Substitutions in an antibody Fv against a YafO family toxin

The binder, an antibody Fv, covers an arginine-rich helix and loop, a neighbouring patch of lysine and histidines, and a short acidic loop. This surface belongs to a YafO family toxin of a type II toxin-antitoxin system from an unclassified Pseudomonas.

Target: MQVDVHPDLESALGSDKATFVTRFCDWKKGDEFGSYFFGKNGGYRTPTLDFPQSQLMHVHLVPLHDVKQLGIWNRLSDRRSRKTSNRVLIYAERSSTQYLLIDILEEADDPHTIANMTTQEDKDMMYAYAAIANCYIESGDILIID

Starting design: VH: EVQLVQSGPELKKPGASVKVSCKASGYTSNNPIMNWVRQAPGQGLEWMGWIDLLEGDFTYADDFKGRFVFSLDTSVSTAYLQISSLKAEDTAVYYCERLDDIDNWGQGTLVTVSS VL: DIQVTQSPSSLSASVGDRVTITCITSTDVSKNLNWYQQKPGKVPKLLISGASDLEPGVPSRFSGSGSGTDFTLTISSLQPEDVATYYCLQGYNGLDTFGQGTKVEIK

Modelled complex:
Amino acid sequence: MQVDVHPDLESALGSDKATFVTRFCDWKKGDEFGSYFFGKNGGYRTPTLDFPQSQLMHVHLVPLHDVKQLGIWNRLSDRRSRKTSNRVLIYAERSSTQYLLIDILEEADDPHTIANMTTQEDKDMMYAYAAIANCYIESGDILIID
Amino acid sequence: EVQLVQSGPELKKPGASVKVSCKASGYTSNNPIMNWVRQAPGQGLEWMGWIDLLEGDFTYADDFKGRFVFSLDTSVSTAYLQISSLKAEDTAVYYCERLDDIDNWGQGTLVTVSS
Amino acid sequence: DIQVTQSPSSLSASVGDRVTITCITSTDVSKNLNWYQQKPGKVPKLLISGASDLEPGVPSRFSGSGSGTDFTLTISSLQPEDVATYYCLQGYNGLDTFGQGTKVEIK
């Protein structure tokens, strides 16, 4: 399994990158509900990608700072139920064995509001993720946006 | 405090449509997953699927793919179940349910389909 | 689809009896099995989550056990207010399935 990390996300993860990638690989190889670190997973309906069989993907991450949300996450994890949070990994799937981790939107970023694309700033961010995903799916190259 | 308040009973003829509402008062973003559950008279519970009240995505159970549509109006914190081309076997109580700190059930909506 | 077979379909017991209800799933669902109680004319109520975790306010005479494919709900000493239909729900991979239900009555 090949998991690439966008340079901007790599910089944000720092020394945590290797652990995060290992956890992502374990999650993708294993039972979807068996991971403590990853929850609800899906593709965004908007923005659409250039490839009709592909979507810009996201997965909810264990909360780091919201104590109430962490409590509910732990309860749902114990039940092996679908876990939700306001912390999100945005990623692209080129194949079942090849992924690009694009960005993590933290609790303070309000990722579900960004994904609604109601402001021009939110639209610009989501279209940038779509451009990165399209490039990676097409060629395996990692697009850098200034 | 979170309460799930459903719309009142419906009497419909075969071939009509119905839209059941479930309003979440005191809703937060802690666990936005809402389930829909059906119970035909004298029968057991059937899980119909779920909708995410924040992101609006959903999943239907296999038996409910087709005539059953989940939707959401965030401006009034309300989820909807729409059933088209109603059949007599759609006669049931329809519940909305959300698992948060506690298990929350709507009071149920009886839909009766009779000629 | 994961099939869930609940047994018995009904039972009748005396106050104070130990009651056991079983659910068997067609594939391994780990501990992803909940138990619900529905009294006549009432909405369902979650009793046990994660196979064995008792929900707040549920009397301690209720207990759950099991993992994988075989699950049990036990009422250690049946009370008159326990007359209800009991359902198990498996939630593995987020595609839930209820058991058919077990109607519990007092003799």
């Amino acid at each position: 399994m090949q998991v690439d990390v966008h340079p901007d996300l790599e910089s944000a993860l720092g020394s945590d990158k290797a652990t995060f990638v290992t956890r992502f690989c374990d999650w993708k190889k294993g039972d979807e509900f068996g991971s403590y670190f990853f929850g609800k997973n899906g593709g965004y309906r908007t923005p659409t990608l250039d490839f009709p069989q592909s979507q810009l993907m996201h997965v909810h991450l264990v909360p780091l700072h919201d104590v109430k949300q962490l409590g509910i996450w732990n309860r749902l994890s114990d039940r092996r139920s679908r876990k939700t949070s306001n912390r999100v990994l945005i990623y692209a799937e080129r194949s079942s064995t090849q992924y690009l981790l694009i960005d993590i939107l933290e609790e303070a970023d309000d990722p579900h509001t960004i994904a609604n694309m109601t402001t021009q700033e939110d639209k610009d961010m989501m279209y940038a993720y779509a451009a990165i995903a399209n490039c990676y799916i097409e060629s395996g190259d990692i697009l850098i946006i200034d | 405090e979170v309460q799930l308040v459903q719309s009142g009973p419906e009497l419909k003829k075969p071939g009509a449509s119905v839209k059941v509402s479930c309003k979440a008062s005191g809703y937060t973003s802690n666990n936005p997953i809402m389930n829909w559950v059906r119970q035909a008279p004298g029968q057991g519970l059937e899980w119909m699927g779920w909708i995410d009240l924040l992101e609006g995505d959903f999943t239907y159970a296999d038996d409910f793919k087709g005539r059953f549509v989940f939707s959401l109006d965030t401006s009034v914190s309300t989820a909807y179940l729409q059933i088209s081309s109603l059949k007599a076997e759609d006669t049931a109580v329809y519940y909305c349910e959300r698992l948060d700190d506690i298990d929350n059930w709507g009071q149920g909506t009886l839909v009766t389909v009779s000629s | 689809d994961i099939q869930v077979t609940q047994s018995p379909s009904s039972l009748s017991a005396s106050v104070g009896d130990r009651v056991t209800i079983t659910c068997i799933t067609s594939t391994d669902v780990s501990k992803n099995l909940n138990w619900y109680q529905q009294k006549p004319g009432k909405v369902p109520k979650l009793l046990i989550s994660g196979a064995s975790d008792l929900e707040p306010g549920v009397p301690s005479r209720f207990s759950g056990s099991g993992s994988g494919t075989d699950f049990t709900l036990t009422i250690s000493s049946l009370q008159p207010e326990d007359v209800a239909t009991y359902y198990c729900l498996q939630g593995y991979n987020g595609l839930d399935t209820f058991g058919q239900g077990t109607k519990v009555e007092i003799k």

Binder residues are marked heavy or light, and numbering is sequential along each chain. Every structure and outcome here comes from computer prediction, with nothing measured in a lab.

1. Does combining heavy E55R, heavy D100Y and light G94N raise, lower or preserve predicted binding? It lowers it sharply. Heavy E55 starts with a salt bridge to target K40 and hydrogen bonds to target H58, H60 and H112. Heavy D100 has a backbone hydrogen bond to target R75, and light G94 only grazes the surface. Arginine beside target K40 plausibly turns attraction into repulsion, but the variant cannot be placed reliably, and no single substitution can be blamed.

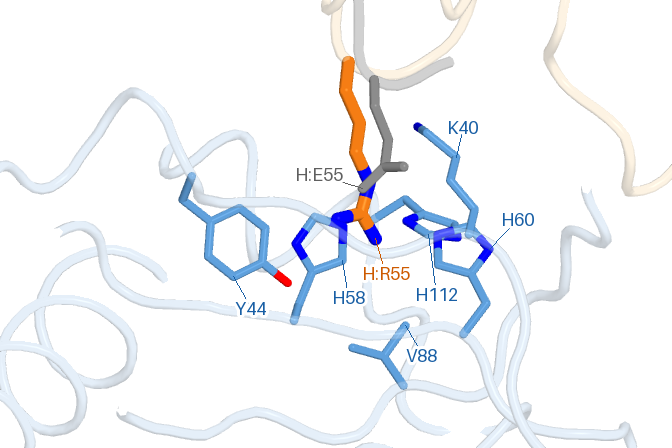
Heavy E55R laid onto the earlier pose near target K40, H58, H60 and H112, with the old side chain gray, the new one orange and target residues blue. Throughout, dashed lines are the polar contacts of just the one model drawn; only those that persist from model to model count as bonds in the text.

2. How does heavy F58L with light Y92A stack up against the running best on predicted binding? Behind it. Light Y92 packs against and hydrogen-bonds to target D31, while alanine does neither. Heavy L58 gives up a faint contact with target R45, and heavy D100 loses its backbone bond. Either smaller side chain could be responsible.

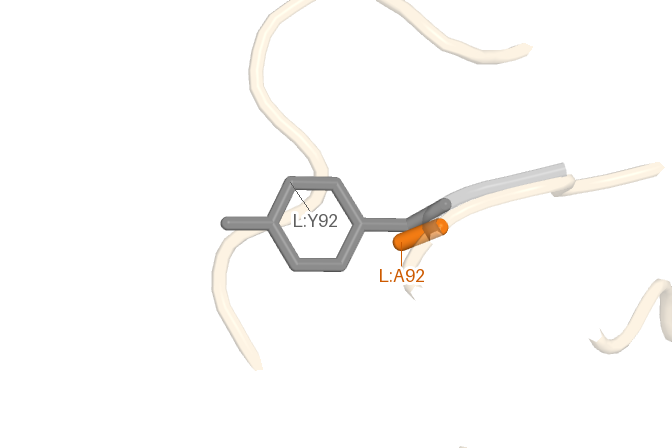
Light Y92A, with the old binder laid onto the new pose.

3. Should heavy P32Y with heavy E55S be a priority to make? No; predicted binding falls steeply. Heavy P32 rests on target T84, where tyrosine may be too large, and serine lacks the charge and reach that heavy E55 offers target K40 and the histidines. No dependable pose emerges to separate these explanations.

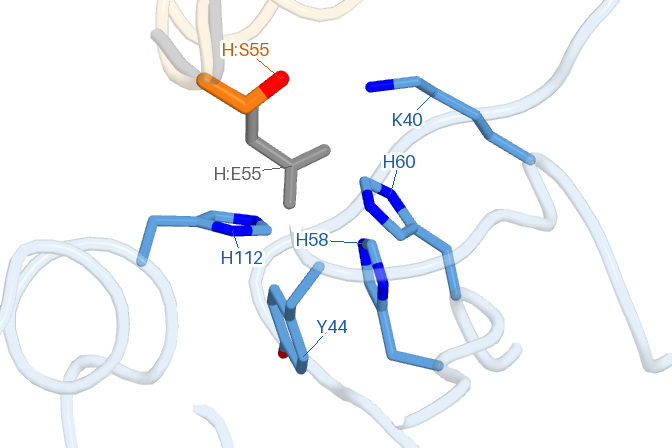
Heavy E55S laid onto the earlier pose near target K40, H58, H60 and H112.

4. Do heavy N31Y, light D53I and light N93R together raise, lower or preserve modelled binding? They raise it, and all three carry forward. Where heavy N31 only brushes target I72, L76 and T84, tyrosine packs against them and hydrogen-bonds to the backbone of target R82. Light I53 gains contact with target D78, perhaps also relieving repulsion between two acids. Light R93 loosens the packing on target F33, and heavy D100 and D101 lose their backbone bonds to target R75. Covering the helix's hydrophobic face with a ring is an attractive explanation, but the credit belongs to the set.

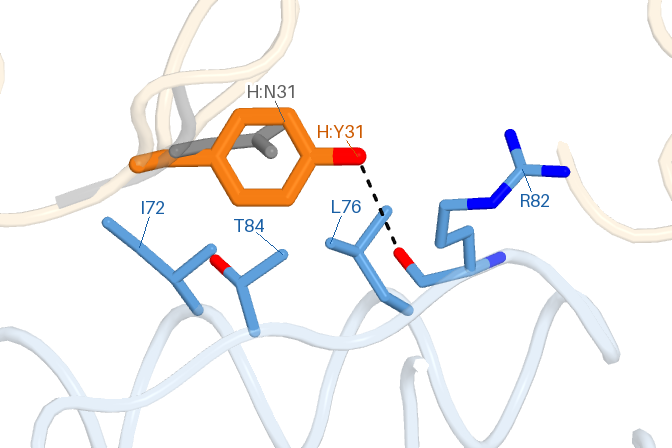
Heavy N31Y beside target I72, L76, R82 and T84.

5. How does heavy I33Y compare with the running best on predicted binding? Far behind it. Isoleucine nestles against target K40, R82 and T84, whereas the tyrosine variant finds no convincing pose. The space probably cannot hold a large ring.

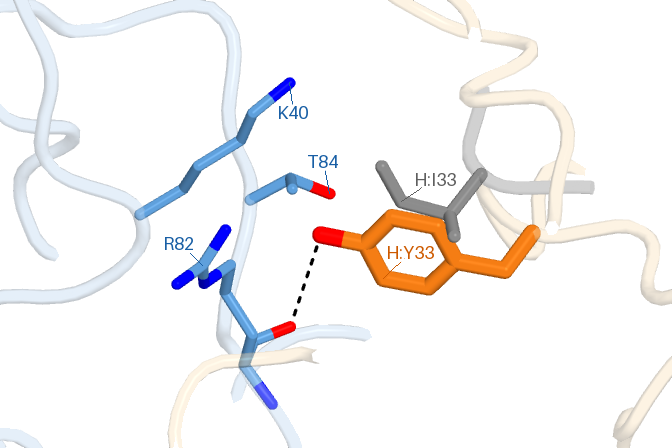
Heavy I33Y beside target K40, R82 and T84.

6. Should the combination of heavy P32F, light S49Q and light G94Q be prioritized? No; expected binding drops a long way. Light Q49 trades serine's packing on target R79 for a hydrogen bond to it and contact with target R75, while light Q94 stays as peripheral as glycine. Heavy F32 loses proline's contact with target T84. The pose shifts, heavy I33 leaves target R82 and T84, and heavy Y31 loses its hydrogen bond. New contacts, including those of light N32 with target R79, apparently cannot repay this disruption.

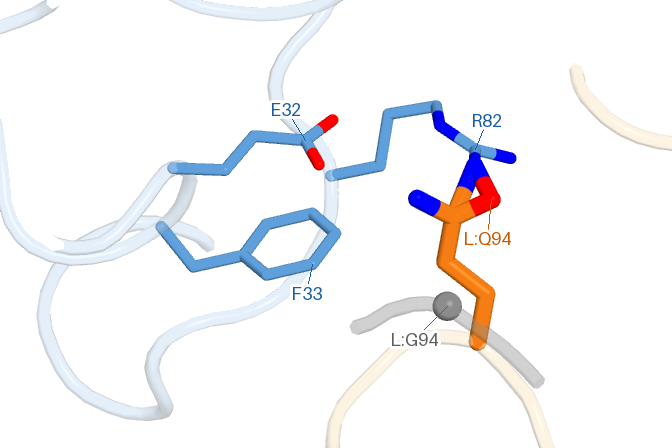
Light G94Q near target E32, F33 and R82.

7. Does heavy D57Q raise, lower or preserve computed binding? It lowers it greatly. Aspartate forms a salt bridge with target K40, and with neutral glutamine the complex has no reliable pose. This lone substitution suggests that the charge matters even with heavy D52 and E55 available to the same lysine.

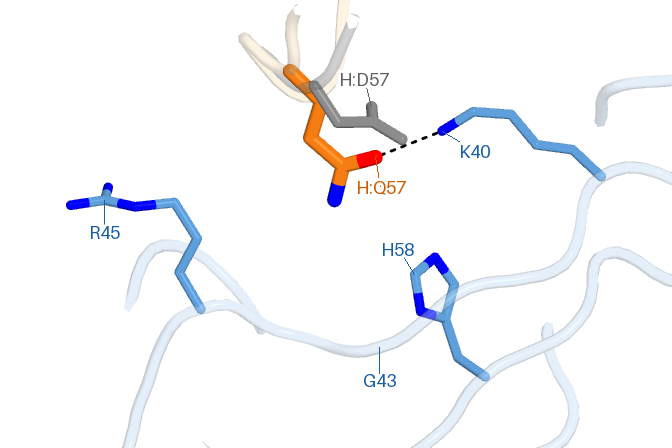
Heavy D57Q near target K40, R45 and H58.

8. Where does light Y92L stand against the running best on predicted binding? Roughly level, so tyrosine stays. By now light Y92 only skims target D31, and leucine similarly skims target D31 and F33, while heavy D101 regains its backbone bond to target R75. The ring seems dispensable in this background, though that need not make the alanine of round 2 harmless.

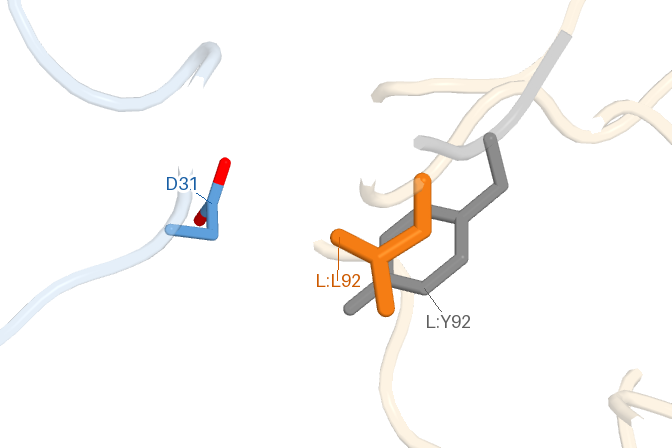
Light Y92L near target D31.

9. Does light S30Y with light D96Y deserve priority? Yes; predicted binding rises, and both join the running best. Light S30 hardly reaches target R80, whereas tyrosine lies against target D31. Light N32 moves its hydrogen bond from the backbone of target R80 to target D31, and light G94 gains a backbone bond to target R82. Light position 96 has no stable target contact before or after, so any contribution from it is presumably indirect.

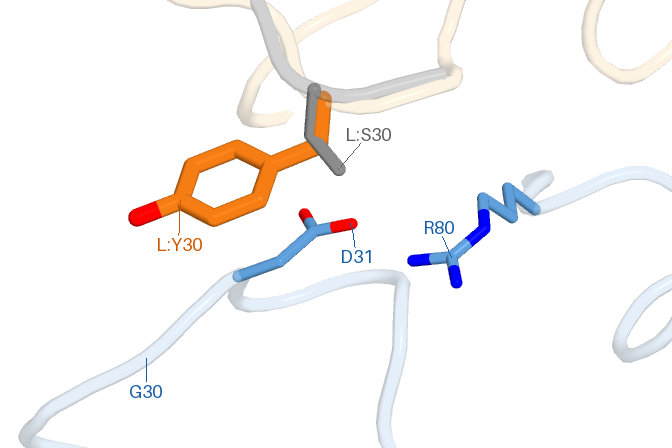
Light S30Y near target G30, D31 and R80, with the old binder laid onto the new pose.

10. Is predicted binding raised, lowered or preserved by heavy I33V, heavy D100W and heavy D101N? It is lowered severely. In the running best, heavy I33 contacts target R82 and T84, both aspartates make backbone bonds to target R79, and heavy D101 forms a salt bridge with target R75. The variant has no trustworthy pose. Removing two acids beside an arginine-rich helix is a likely cost, although tryptophan's bulk or valine's shorter reach may contribute.

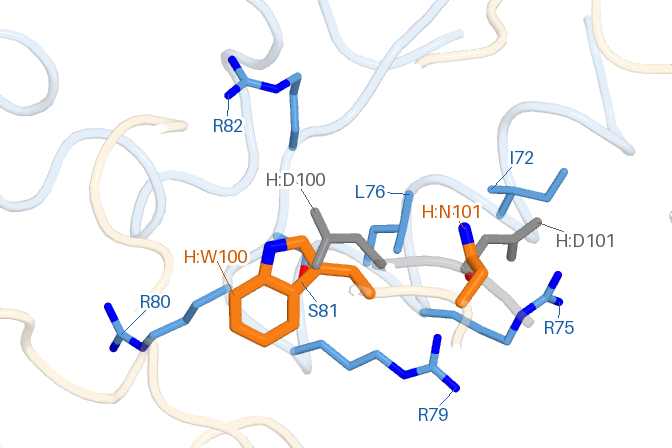
Heavy D100W and D101N laid onto the earlier pose near target R75, L76 and R79.

11. How does the variant with heavy Y31E, light N32D and light S49K fare against the running best on modelled binding? It falls behind. Heavy E31 keeps contact with target I72 but loses target L76 and the bond to target R82. Light K49 replaces packing on target R79 with a positive charge close to target R75. Light D32 exchanges contacts with target D31 and R80 for a salt bridge to target R79 and a hydrogen bond to target S81. Lost packing and repulsion seem to outweigh that new pairing.

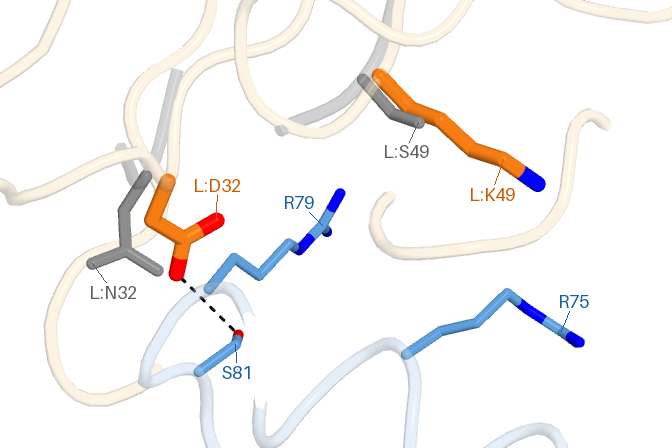
Light N32D and S49K near target R75, R79 and S81, with the old binder laid onto the new pose.

12. Is heavy I33Y worth prioritizing on the present running best? No; predicted binding again falls heavily. Tyrosine keeps isoleucine's contact with target R82 but loses target T84. Heavy Y31 and D101 lose hydrogen bonds, and heavy W50 comes away from target K40. This spreading damage supports the idea that the ring pries its neighbours loose.

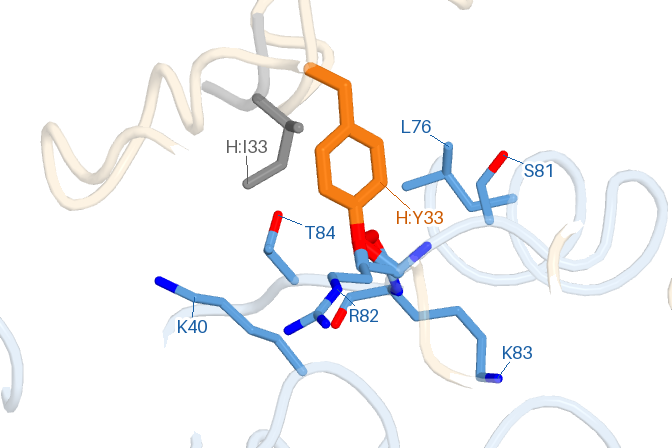
Heavy I33Y among target K40, L76, R82 and T84.

13. Do light N32I and light R93L raise, lower or preserve expected binding? They lower it by a wide margin. Both new side chains settle on target F33, but light N32's hydrogen bond to target D31 and light R93's salt bridge to target E32 disappear. Heavy I33 and light I53 also lose packing. The acidic loop appears to prefer polar partners at one or both positions.

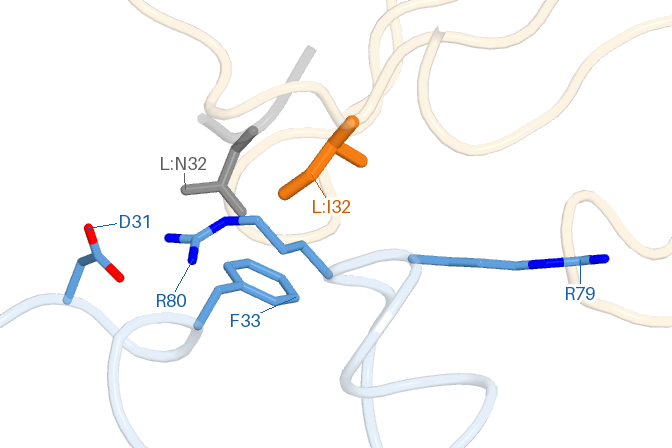
Light N32I near target D31, F33, R79 and R80.

14. How does heavy I102L stack up against the running best on predicted binding? Ahead of it, and it is kept. Isoleucine grazes target R79 and leucine grazes target I72 and R75, so direct contacts do not explain the gain. The loop may settle differently: heavy D101 gains a salt bridge to target R79, light N32 bonds to that arginine's backbone, and light Y30 packs against target R80. Some contacts go, including that of heavy I33 with target R82.

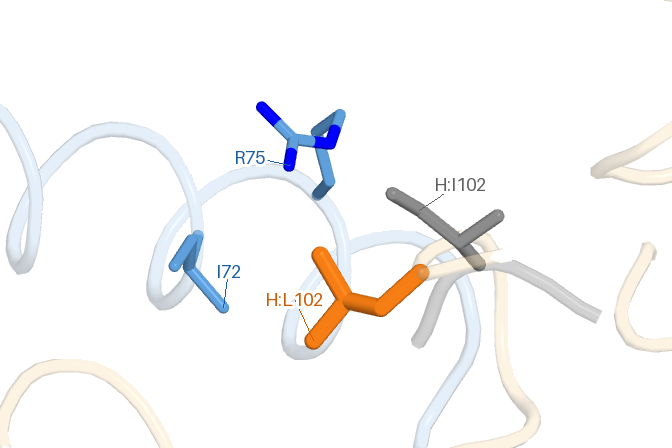
Heavy I102L near target I72 and R75.

The best design overall comes from round 14. It carries heavy N31Y and I102L with light S30Y, D53I, N93R and D96Y. Its interface is confidently modelled, and it is predicted to bind far better than the start.

Final design: VH: EVQLVQSGPELKKPGASVKVSCKASGYTSNYPIMNWVRQAPGQGLEWMGWIDLLEGDFTYADDFKGRFVFSLDTSVSTAYLQISSLKAEDTAVYYCERLDDLDNWGQGTLVTVSS VL: DIQVTQSPSSLSASVGDRVTITCITSTDVYKNLNWYQQKPGKVPKLLISGASILEPGVPSRFSGSGSGTDFTLTISSLQPEDVATYYCLQGYRGLYTFGQGTKVEIK

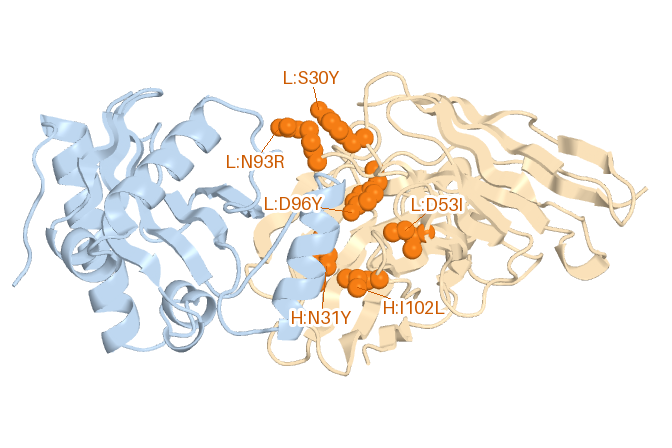
The final complex, with the target pale blue, the binder pale orange and side chains that differ from the start as orange spheres.

The predictions favor acids facing the target's basic residues: heavy D52, E55 and D57 around target K40, and heavy D101 against target R75 and R79. Of these, only heavy D57 is tested alone. They also favor an aromatic heavy Y31 over target I72 and L76, compact heavy P32 and I33 on target T84, heavy W50 against target K40 and R82, and leucine at heavy position 102. In the light chain, the favored arrangement has Y30 on target R80, polar N32 by target R79, and positive R93 facing target D31 and E32.

The clearest things to avoid are tyrosine at heavy position 33 and loss of the acid at heavy position 57. Combined substitutions also warn, less directly, against rings at heavy position 32, removing the other interface acids, placing positive charges near target K40 or R75, and making light positions 32 and 93 hydrophobic.